# Swaps in a minibinder against a MobA/VirD2-like nuclease domain

The target was a MobA/VirD2-like nuclease domain-containing protein from Bacillota, and the sequence used may represent a single domain of it.

Target sequence: MAVTKIKPIKSTLSKALDYIENPDKTDGKMLVSSFGCSYETADIEFEYTLSQALQKGNNLAFHLIQSFELGEVDYQKAHEIGKQLADAVTKGQHEYVLTTHIDKGHIHNHIIFCAVNFVDHHKYNSNKRSYYGIRNMSDKLCL

The site ran from the target's strand at Lys5 to Ile9, through the loop of Lys10, Ser11 and Thr12, to a helix bearing Lys15, Ala16 and Tyr19. Other target strands contributed His63, Ile65, His108 and His110. The binder had 65 residues and met this surface mainly with its second helix.

Starting binder sequence: GPSPPAAAARREAIAAEIRELQRQIRAVEKKLEQAENSGASKKVIKELKDQLQILEMKLMPVEVQ

Predicted starting complex, target first:
């Protein structure tokens, strides 16, 4: 089973996105996917959605990781599972970028999704209940 | 699975990476505290916060292994 963790992103969004998209970690960016945006301009597109927010707050995005056991999956399967997890978490209503890092023995997915829903302009509620939901979705996808 | 000595070597490599990232995080946290207390510019504060954010992002997948 993969292990998941989620934390808010509160500082420079473009630097966070650049880190997870690094071609040295993502097979020359073959392991980068996006939804609702281009990964090349995701920072600007997230900031547009953030400008429409109905609530104030310091969270720009959320950083979700999904770390696989050594040998659990190959990197193409890991990326597909990562897309399924990102889709399940965001429900097609938040922009996200997914990357799969393969530069160390353990394969892991990074998902950065916009803190604001582009359909209804409400903030994502990150709490204990939503995190257990993420972990359960990940566990089901890894079966 | 890997042999017992190979598994132990891998666990030690992961532990060493965690310790190094934690050292770097503590160093940046101290610099950020000092900068805030001394009234450093917004640019300096932002740069230190960015450094801390990246280090924390690097730590997340490693510490769960």

All structures and outcomes here come from computed predictions, and none was measured in an experiment. Each variant was made from, and compared with, the best design up to that point, called the working design.

## Q53E

Q53E was predicted to impair binding severely. In the binder's second helix, Gln53 had hydrogen-bonded to the backbone of target Lys10, Ser11 and Thr12, whereas the glutamate variant could not be placed reliably. Glutamate has a similar shape but adds a charge and lacks the amide's hydrogen-bond donor, which this loop may need.

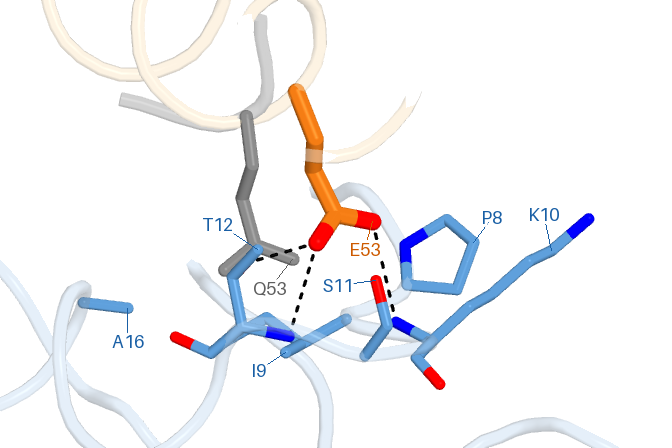
Q53E beside target Lys10, Ser11 and Thr12, with the old side chain in gray, the new one in orange and target residues in blue. Only one of the repeated predictions is pictured each time, with dashes for its possible hydrogen bonds; a bond that most other predictions lack is treated as absent in the text.

## Q65N

Predicted binding was sharply reduced by Q65N. The binder's last residue, Gln65, had rested against target His106, and with asparagine the complex became uncertain. A shorter amide may not reach as well, though that contact hardly explains so large a loss.

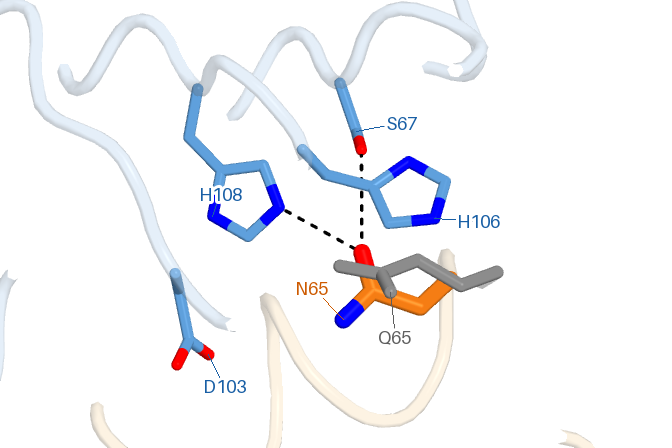
Q65N near target Asp103, His106 and His108.

## M57I and V64S

The variant with M57I and V64S was expected to be a weaker binder. Like the methionine, binder Ile57 touched target Ala16, Tyr19 and His63, and binder Ser64 kept the valine's contact with target Val3. Elsewhere, binder Arg10 parted from target Leu70. Such similar contacts did not reveal which swap was responsible.

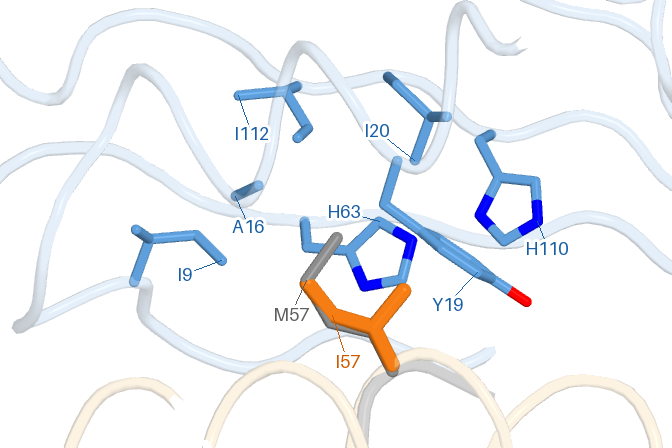
M57I among target Ala16, Tyr19 and His63.

## Q53E and V64S

Combining Q53E with V64S was expected to hurt badly. Binder Gln53 had held the backbone of the target loop and binder Val64 had touched target Val3, but no dependable arrangement emerged for the variant. Q53E had done comparable damage alone, so it could account for this result without any effect from the serine.

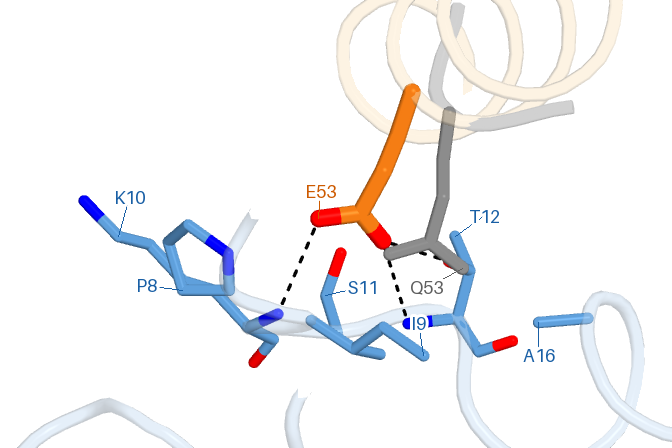
Q53E alongside the target stretch from Pro8 to Thr12.

## M57I and P61D

Predicted binding was improved by M57I with P61D. Binder Pro61 had lain against target His108 and His110, while aspartate formed hydrogen bonds to both and to target Tyr19. Binder Ile57 stayed against target Ala16 and Tyr19 but gave up His63. Binder Gln53 gained contact with target Ile9 and Thr12, and the first helix lost its contact with target Leu70 and its salt bridge to Lys104.

A carboxylate suits a cluster of histidine and tyrosine donors, and removing proline may also ease the helix. That makes P61D a plausible source of the gain, although it was never tested alone. Both swaps entered the working design.

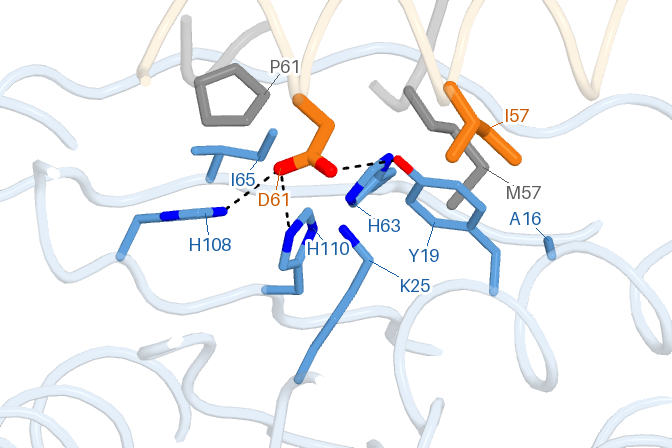
P61D and M57I with target Ala16, Tyr19, His108 and His110.

## Q53Y and K58F

Q53Y with K58F was predicted to impair binding greatly. Binder Gln53 had fitted against target Ile9, Ser11 and Thr12 while bonding to the loop backbone, and binder Lys58 had leaned on target Tyr19. The variant's position on the target was unresolved. A tyrosine ring may be too bulky for the loop, but its effect was not separated from that of the phenylalanine.

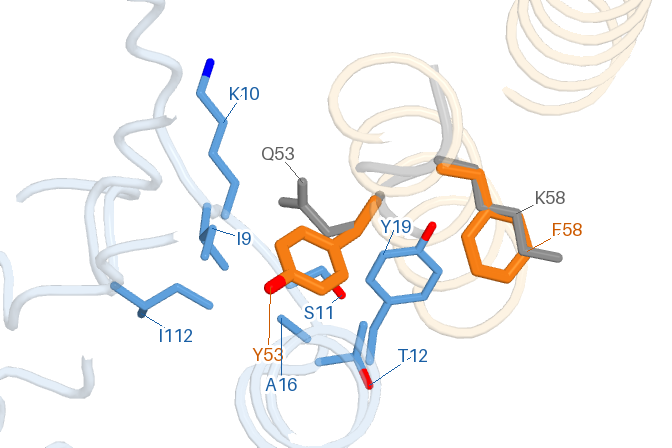
Q53Y and K58F laid onto the earlier design's pose, near target Lys10, Ser11, Thr12 and Tyr19.

## Q53N and I57M

Q53N, paired with the reversal I57M, reduced predicted binding. Binder Asn53 only grazed target Pro8, Ile9, Lys10 and Ala16, without the glutamine's bonds to the backbone. Binder Met57 regained target His63, and binder Asp50 added hydrogen bonds to target Ser11 and Thr12. The shorter amide probably fell short of the loop, though the return to methionine may also have mattered.

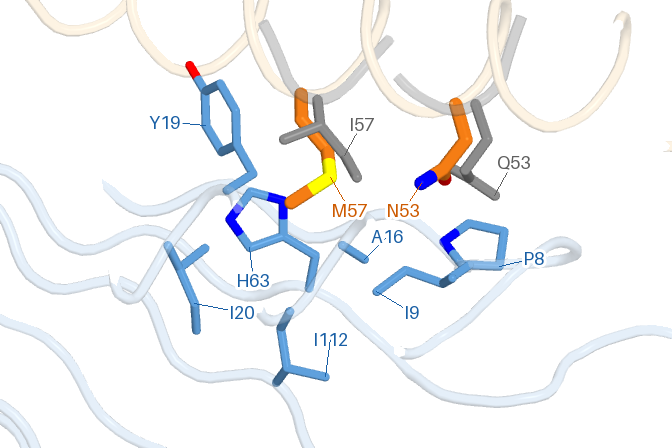
Q53N and I57M with target Pro8, Ile9, Ala16, Tyr19 and His63.

## I54M

The single swap I54M was predicted to improve binding. In the working design, binder Ile54 had touched target Thr12 and Lys15, and methionine kept both while extending to Ala16 and Tyr19. Its longer, flexible side chain seemed to follow the face of the target helix more closely. Nearby, the backbone of binder Lys49 gained a hydrogen bond to target Ser11, although binder Gln53 lost its packing against that serine. Met54 was carried forward with Ile57 and Asp61.

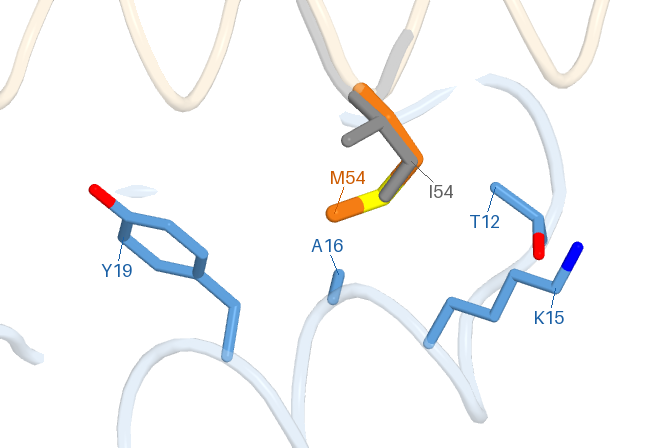
I54M against target Thr12, Lys15, Ala16 and Tyr19.

## D61E and E63K

With D61E and E63K, the design was expected to be a much weaker binder. Binder Glu61 retained the hydrogen bonds to target Tyr19, His108 and His110 and also reached His101. Binder Glu63, however, had formed a salt bridge with target Lys5, which the new lysine scarcely met. Placing like charges together is a likely cause, but a cost from the longer acid at position 61 could not be excluded.

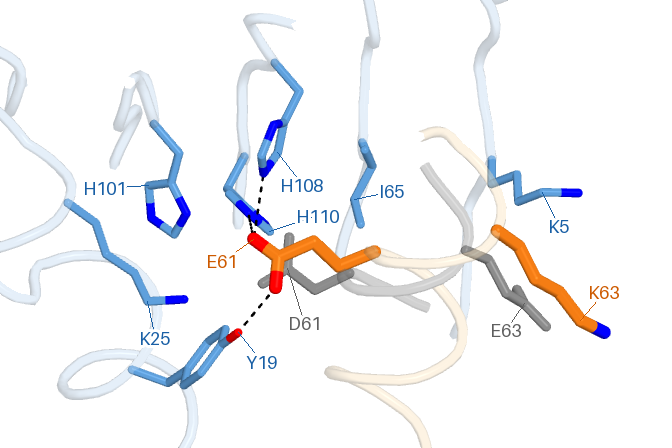
D61E and E63K with target Lys5, Tyr19, His101, His108 and His110.

## D61N

D61N greatly reduced predicted binding. Binder Asn61 hydrogen-bonded to target Tyr19, His108 and His110 just as aspartate had, so the contacts did not explain the drop. The missing negative charge may have mattered, since a carboxylate generally accepts stronger hydrogen bonds than an amide and target Lys25 lay nearby.

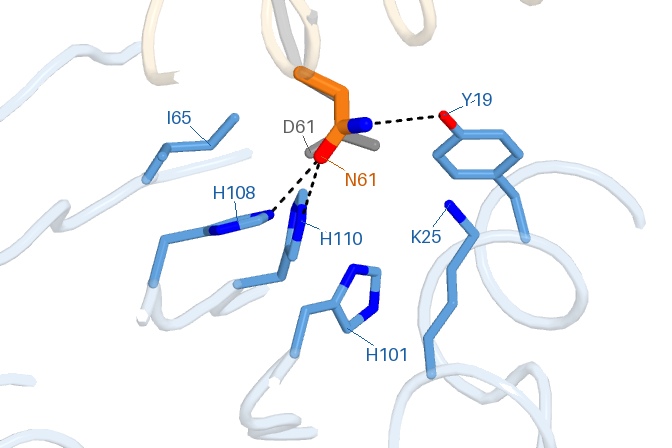
D61N among target Tyr19, Lys25, His108 and His110.

## K43R and V64S

Predicted binding was essentially unchanged by K43R and V64S. Neither lysine nor arginine at binder position 43 made lasting contact with the target. By this stage binder Val64 sat against target Lys5, Ile65, Ser67 and His108, with a backbone hydrogen bond to Ser67. Serine kept that bond and the His108 contact, while binder Gln65 gained a backbone-to-backbone bond with target His106. Much of the valine's packing thus appeared dispensable, but neither swap was adopted.

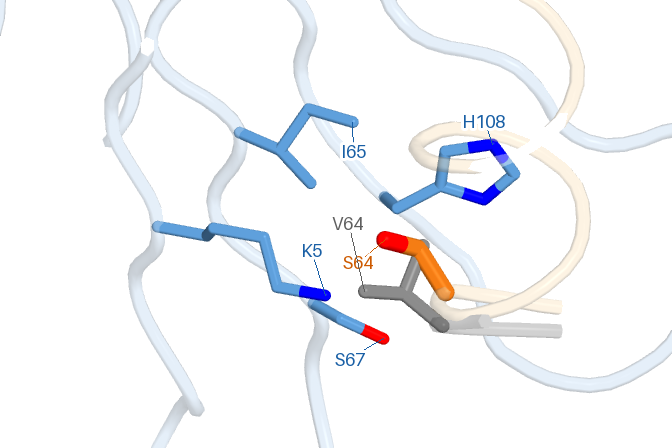
V64S near target Lys5, Ile65, Ser67 and His108.

## M54Q and K58Y

Together, M54Q and K58Y were expected to hurt severely. Binder Met54 had spanned target Thr12, Lys15, Ala16 and Tyr19, while binder Lys58 had only brushed Tyr19. No trustworthy complex was obtained for the variant. A polar amide may suit the methionine's largely nonpolar seat poorly, and the added ring could have crowded the same area.

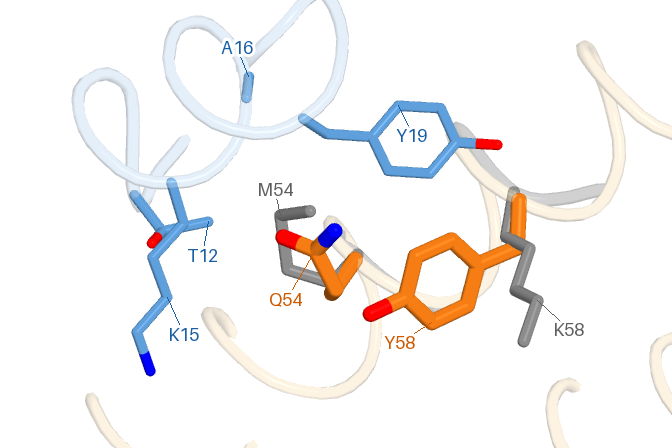
M54Q and K58Y beside target Thr12, Lys15, Ala16 and Tyr19.

## K58F

On its own, K58F was predicted to impair binding. Binder Phe58 settled against target Tyr19, which the lysine had hardly reached, but binder Met54 lost its own contact with that tyrosine. The two binder side chains, a helical turn apart, may have competed for the same ring.

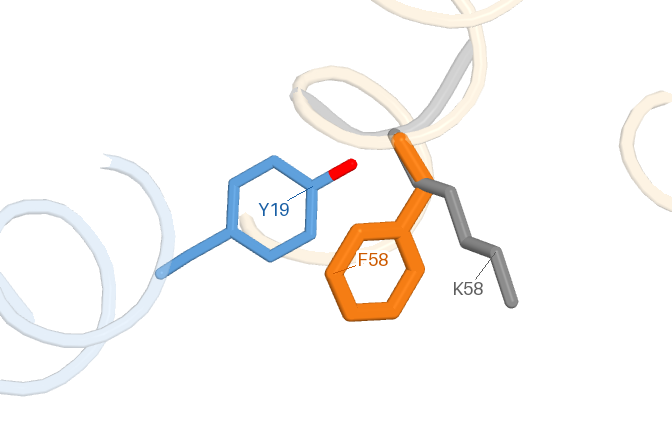
K58F next to target Tyr19.

## R10V and V64G

R10V with V64G was expected neither to help nor to hurt appreciably. In the binder's first helix, Arg10 had skimmed target Gly105 and His106, and valine found no consistent partner. Binder Gly64 lost the side-chain packing but preserved the backbone bond to target Ser67, again suggesting that the main chain mattered more there.

Other shifts may have offset one another: binder Ile57 reached target Ile9 and His63, binder Asp61 formed a salt bridge with target Lys25, and binder Met54 left target Tyr19. The working design stayed as it was.

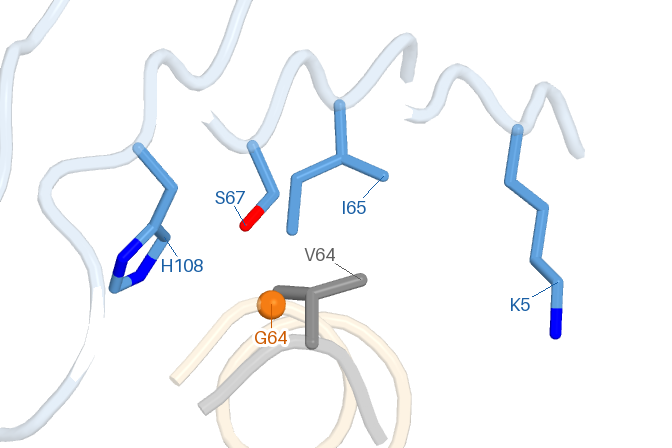
V64G with target Lys5, Ile65, Ser67 and His108.

## D61S

The D61S variant was expected to be a weaker binder. Binder Ser61 still touched target Tyr19 but lacked the aspartate's hydrogen bonds to Tyr19, His108 and His110. Serine is uncharged and was probably too short to bridge them. The contacts did not explain why it cost less than asparagine, which had kept those bonds.

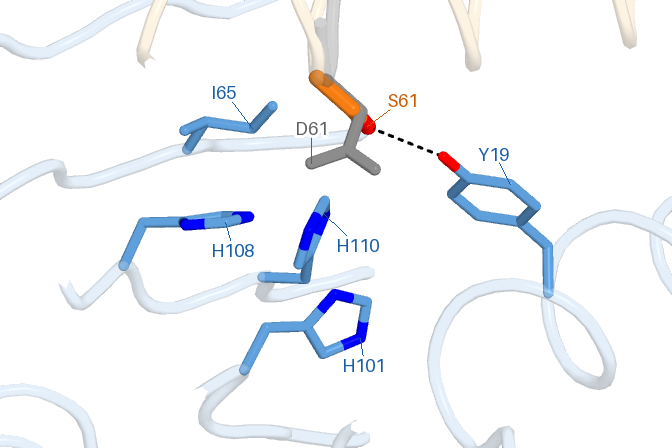
D61S facing target Tyr19, His108 and His110.

## Q53F and Q65F

Predicted binding fell steeply with Q53F and Q65F. Binder Gln53 had bonded to the backbone of target Lys10 and Ser11, and binder Gln65 had rested on target Lys104. The variant could not be positioned with any certainty. Phenylalanine's side chain cannot make those hydrogen bonds, but both positions had been sensitive to single swaps, so either could have contributed.

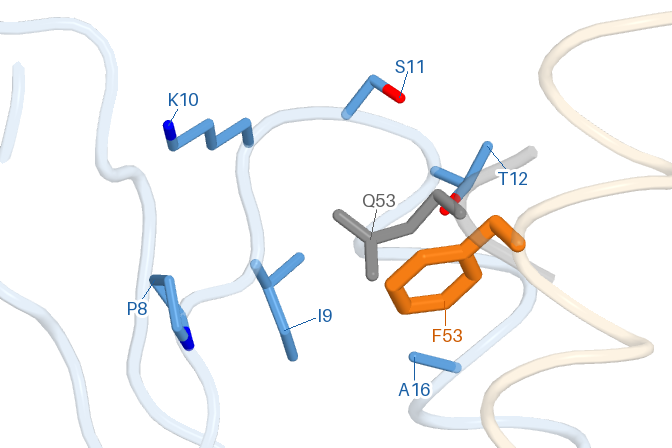
Q53F beside target Ile9, Lys10, Ser11 and Thr12.

## D50A and M60I

The pair D50A and M60I was predicted to impair binding heavily. Binder Asp50 had hydrogen-bonded to target Ser11 and touched Thr12, while binder Met60 had nestled among target Lys5, Ile6, Lys7, His63 and Ile65. How the variant would sit was unclear. Alanine removes the polar group, and branched isoleucine may not reach across the strands as methionine did, but neither effect was isolated.

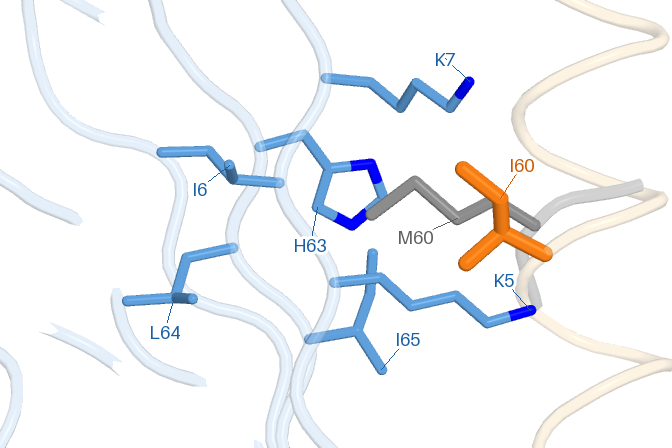
M60I among target Lys5, Ile6, Lys7, His63 and Ile65.

## I57G

I57G was expected to give a far weaker binder. Binder Ile57 had covered target Ala16 and Tyr19, and with glycine no convincing placement was found. Removing the side chain probably left a gap in the middle of the interface, and glycine may also have loosened the binder's helix.

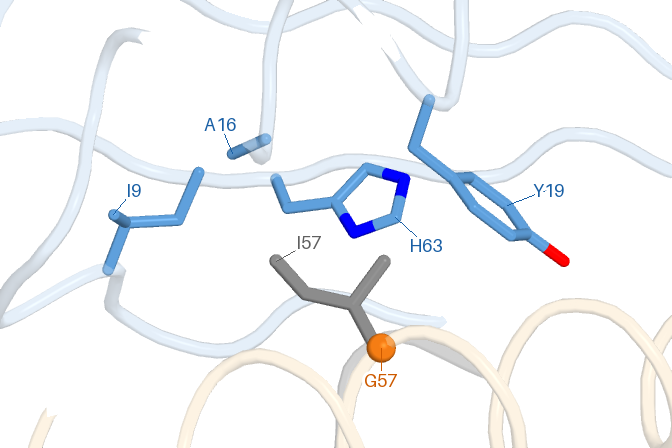
I57G laid onto the earlier design's pose, near target Ile9, Ala16, Tyr19 and His63.

## K49N and M54L

Predicted binding was reduced by K49N with M54L. Binder Asn49 made only faint contact with target Ser11, where the lysine's backbone had formed a hydrogen bond. Binder Leu54 kept target Lys15 but lost Thr12, Ala16 and Tyr19. This suggested that methionine's reach mattered beyond its nonpolar character, although K49N may have shared in the loss.

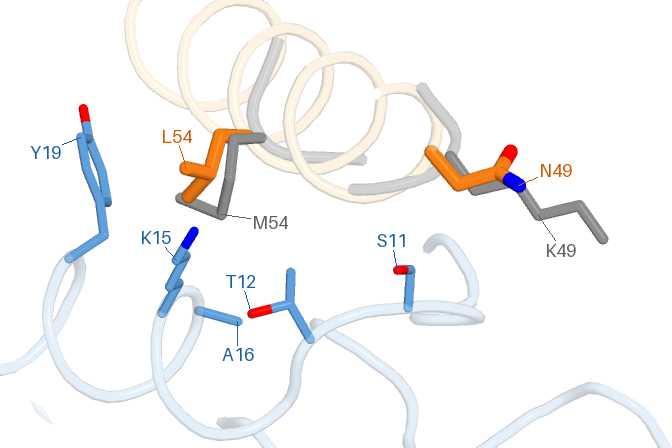
M54L and K49N with target Ser11, Thr12, Lys15, Ala16 and Tyr19.

## The design with I54M, M57I and P61D

The best design overall carried I54M, M57I and P61D. Its predicted binding was greatly improved over the start, and its interface was modelled with confidence.

Final binder sequence: GPSPPAAAARREAIAAEIRELQRQIRAVEKKLEQAENSGASKKVIKELKDQLQMLEIKLMDVEVQ

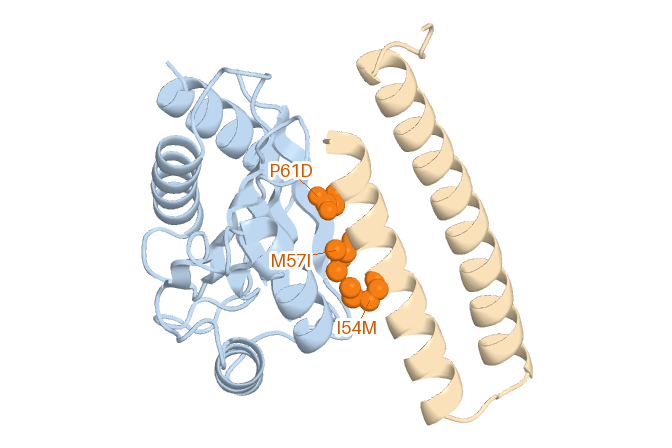
The whole final complex, with the target in pale blue, the binder in pale orange and the side chains that differ from the start as orange spheres.

## What this target wants from a binder

The predictions favored a helix with a nonpolar middle between polar anchors. At one end, binder Gln53 offered a long, neutral amide to the backbone of target Lys10 and Ser11, with binder Asp50 bonding alongside. At the other, binder Asp61 presented a short acid to target Tyr19, His108 and His110, and binder Glu63 paired with target Lys5. In between, the preferred binder residues were a flexible Met54 along the target helix, a substantial hydrophobic side chain such as Ile57 over target Ala16 and Tyr19, and Met60 against the strands. The evidence for binder positions 50, 60 and 63 came only from paired swaps.

The predictions disfavored replacing binder Gln53, neutralizing Asp61, shortening Gln65, or placing glycine at 57 or an aromatic ring at 58. Variants that included lysine at 63, or glutamine or leucine at 54, also fared worse. Binder positions 10, 43 and 64 appeared more tolerant in the final design, with position 64 keeping its backbone hydrogen bond to target Ser67 even without a side chain.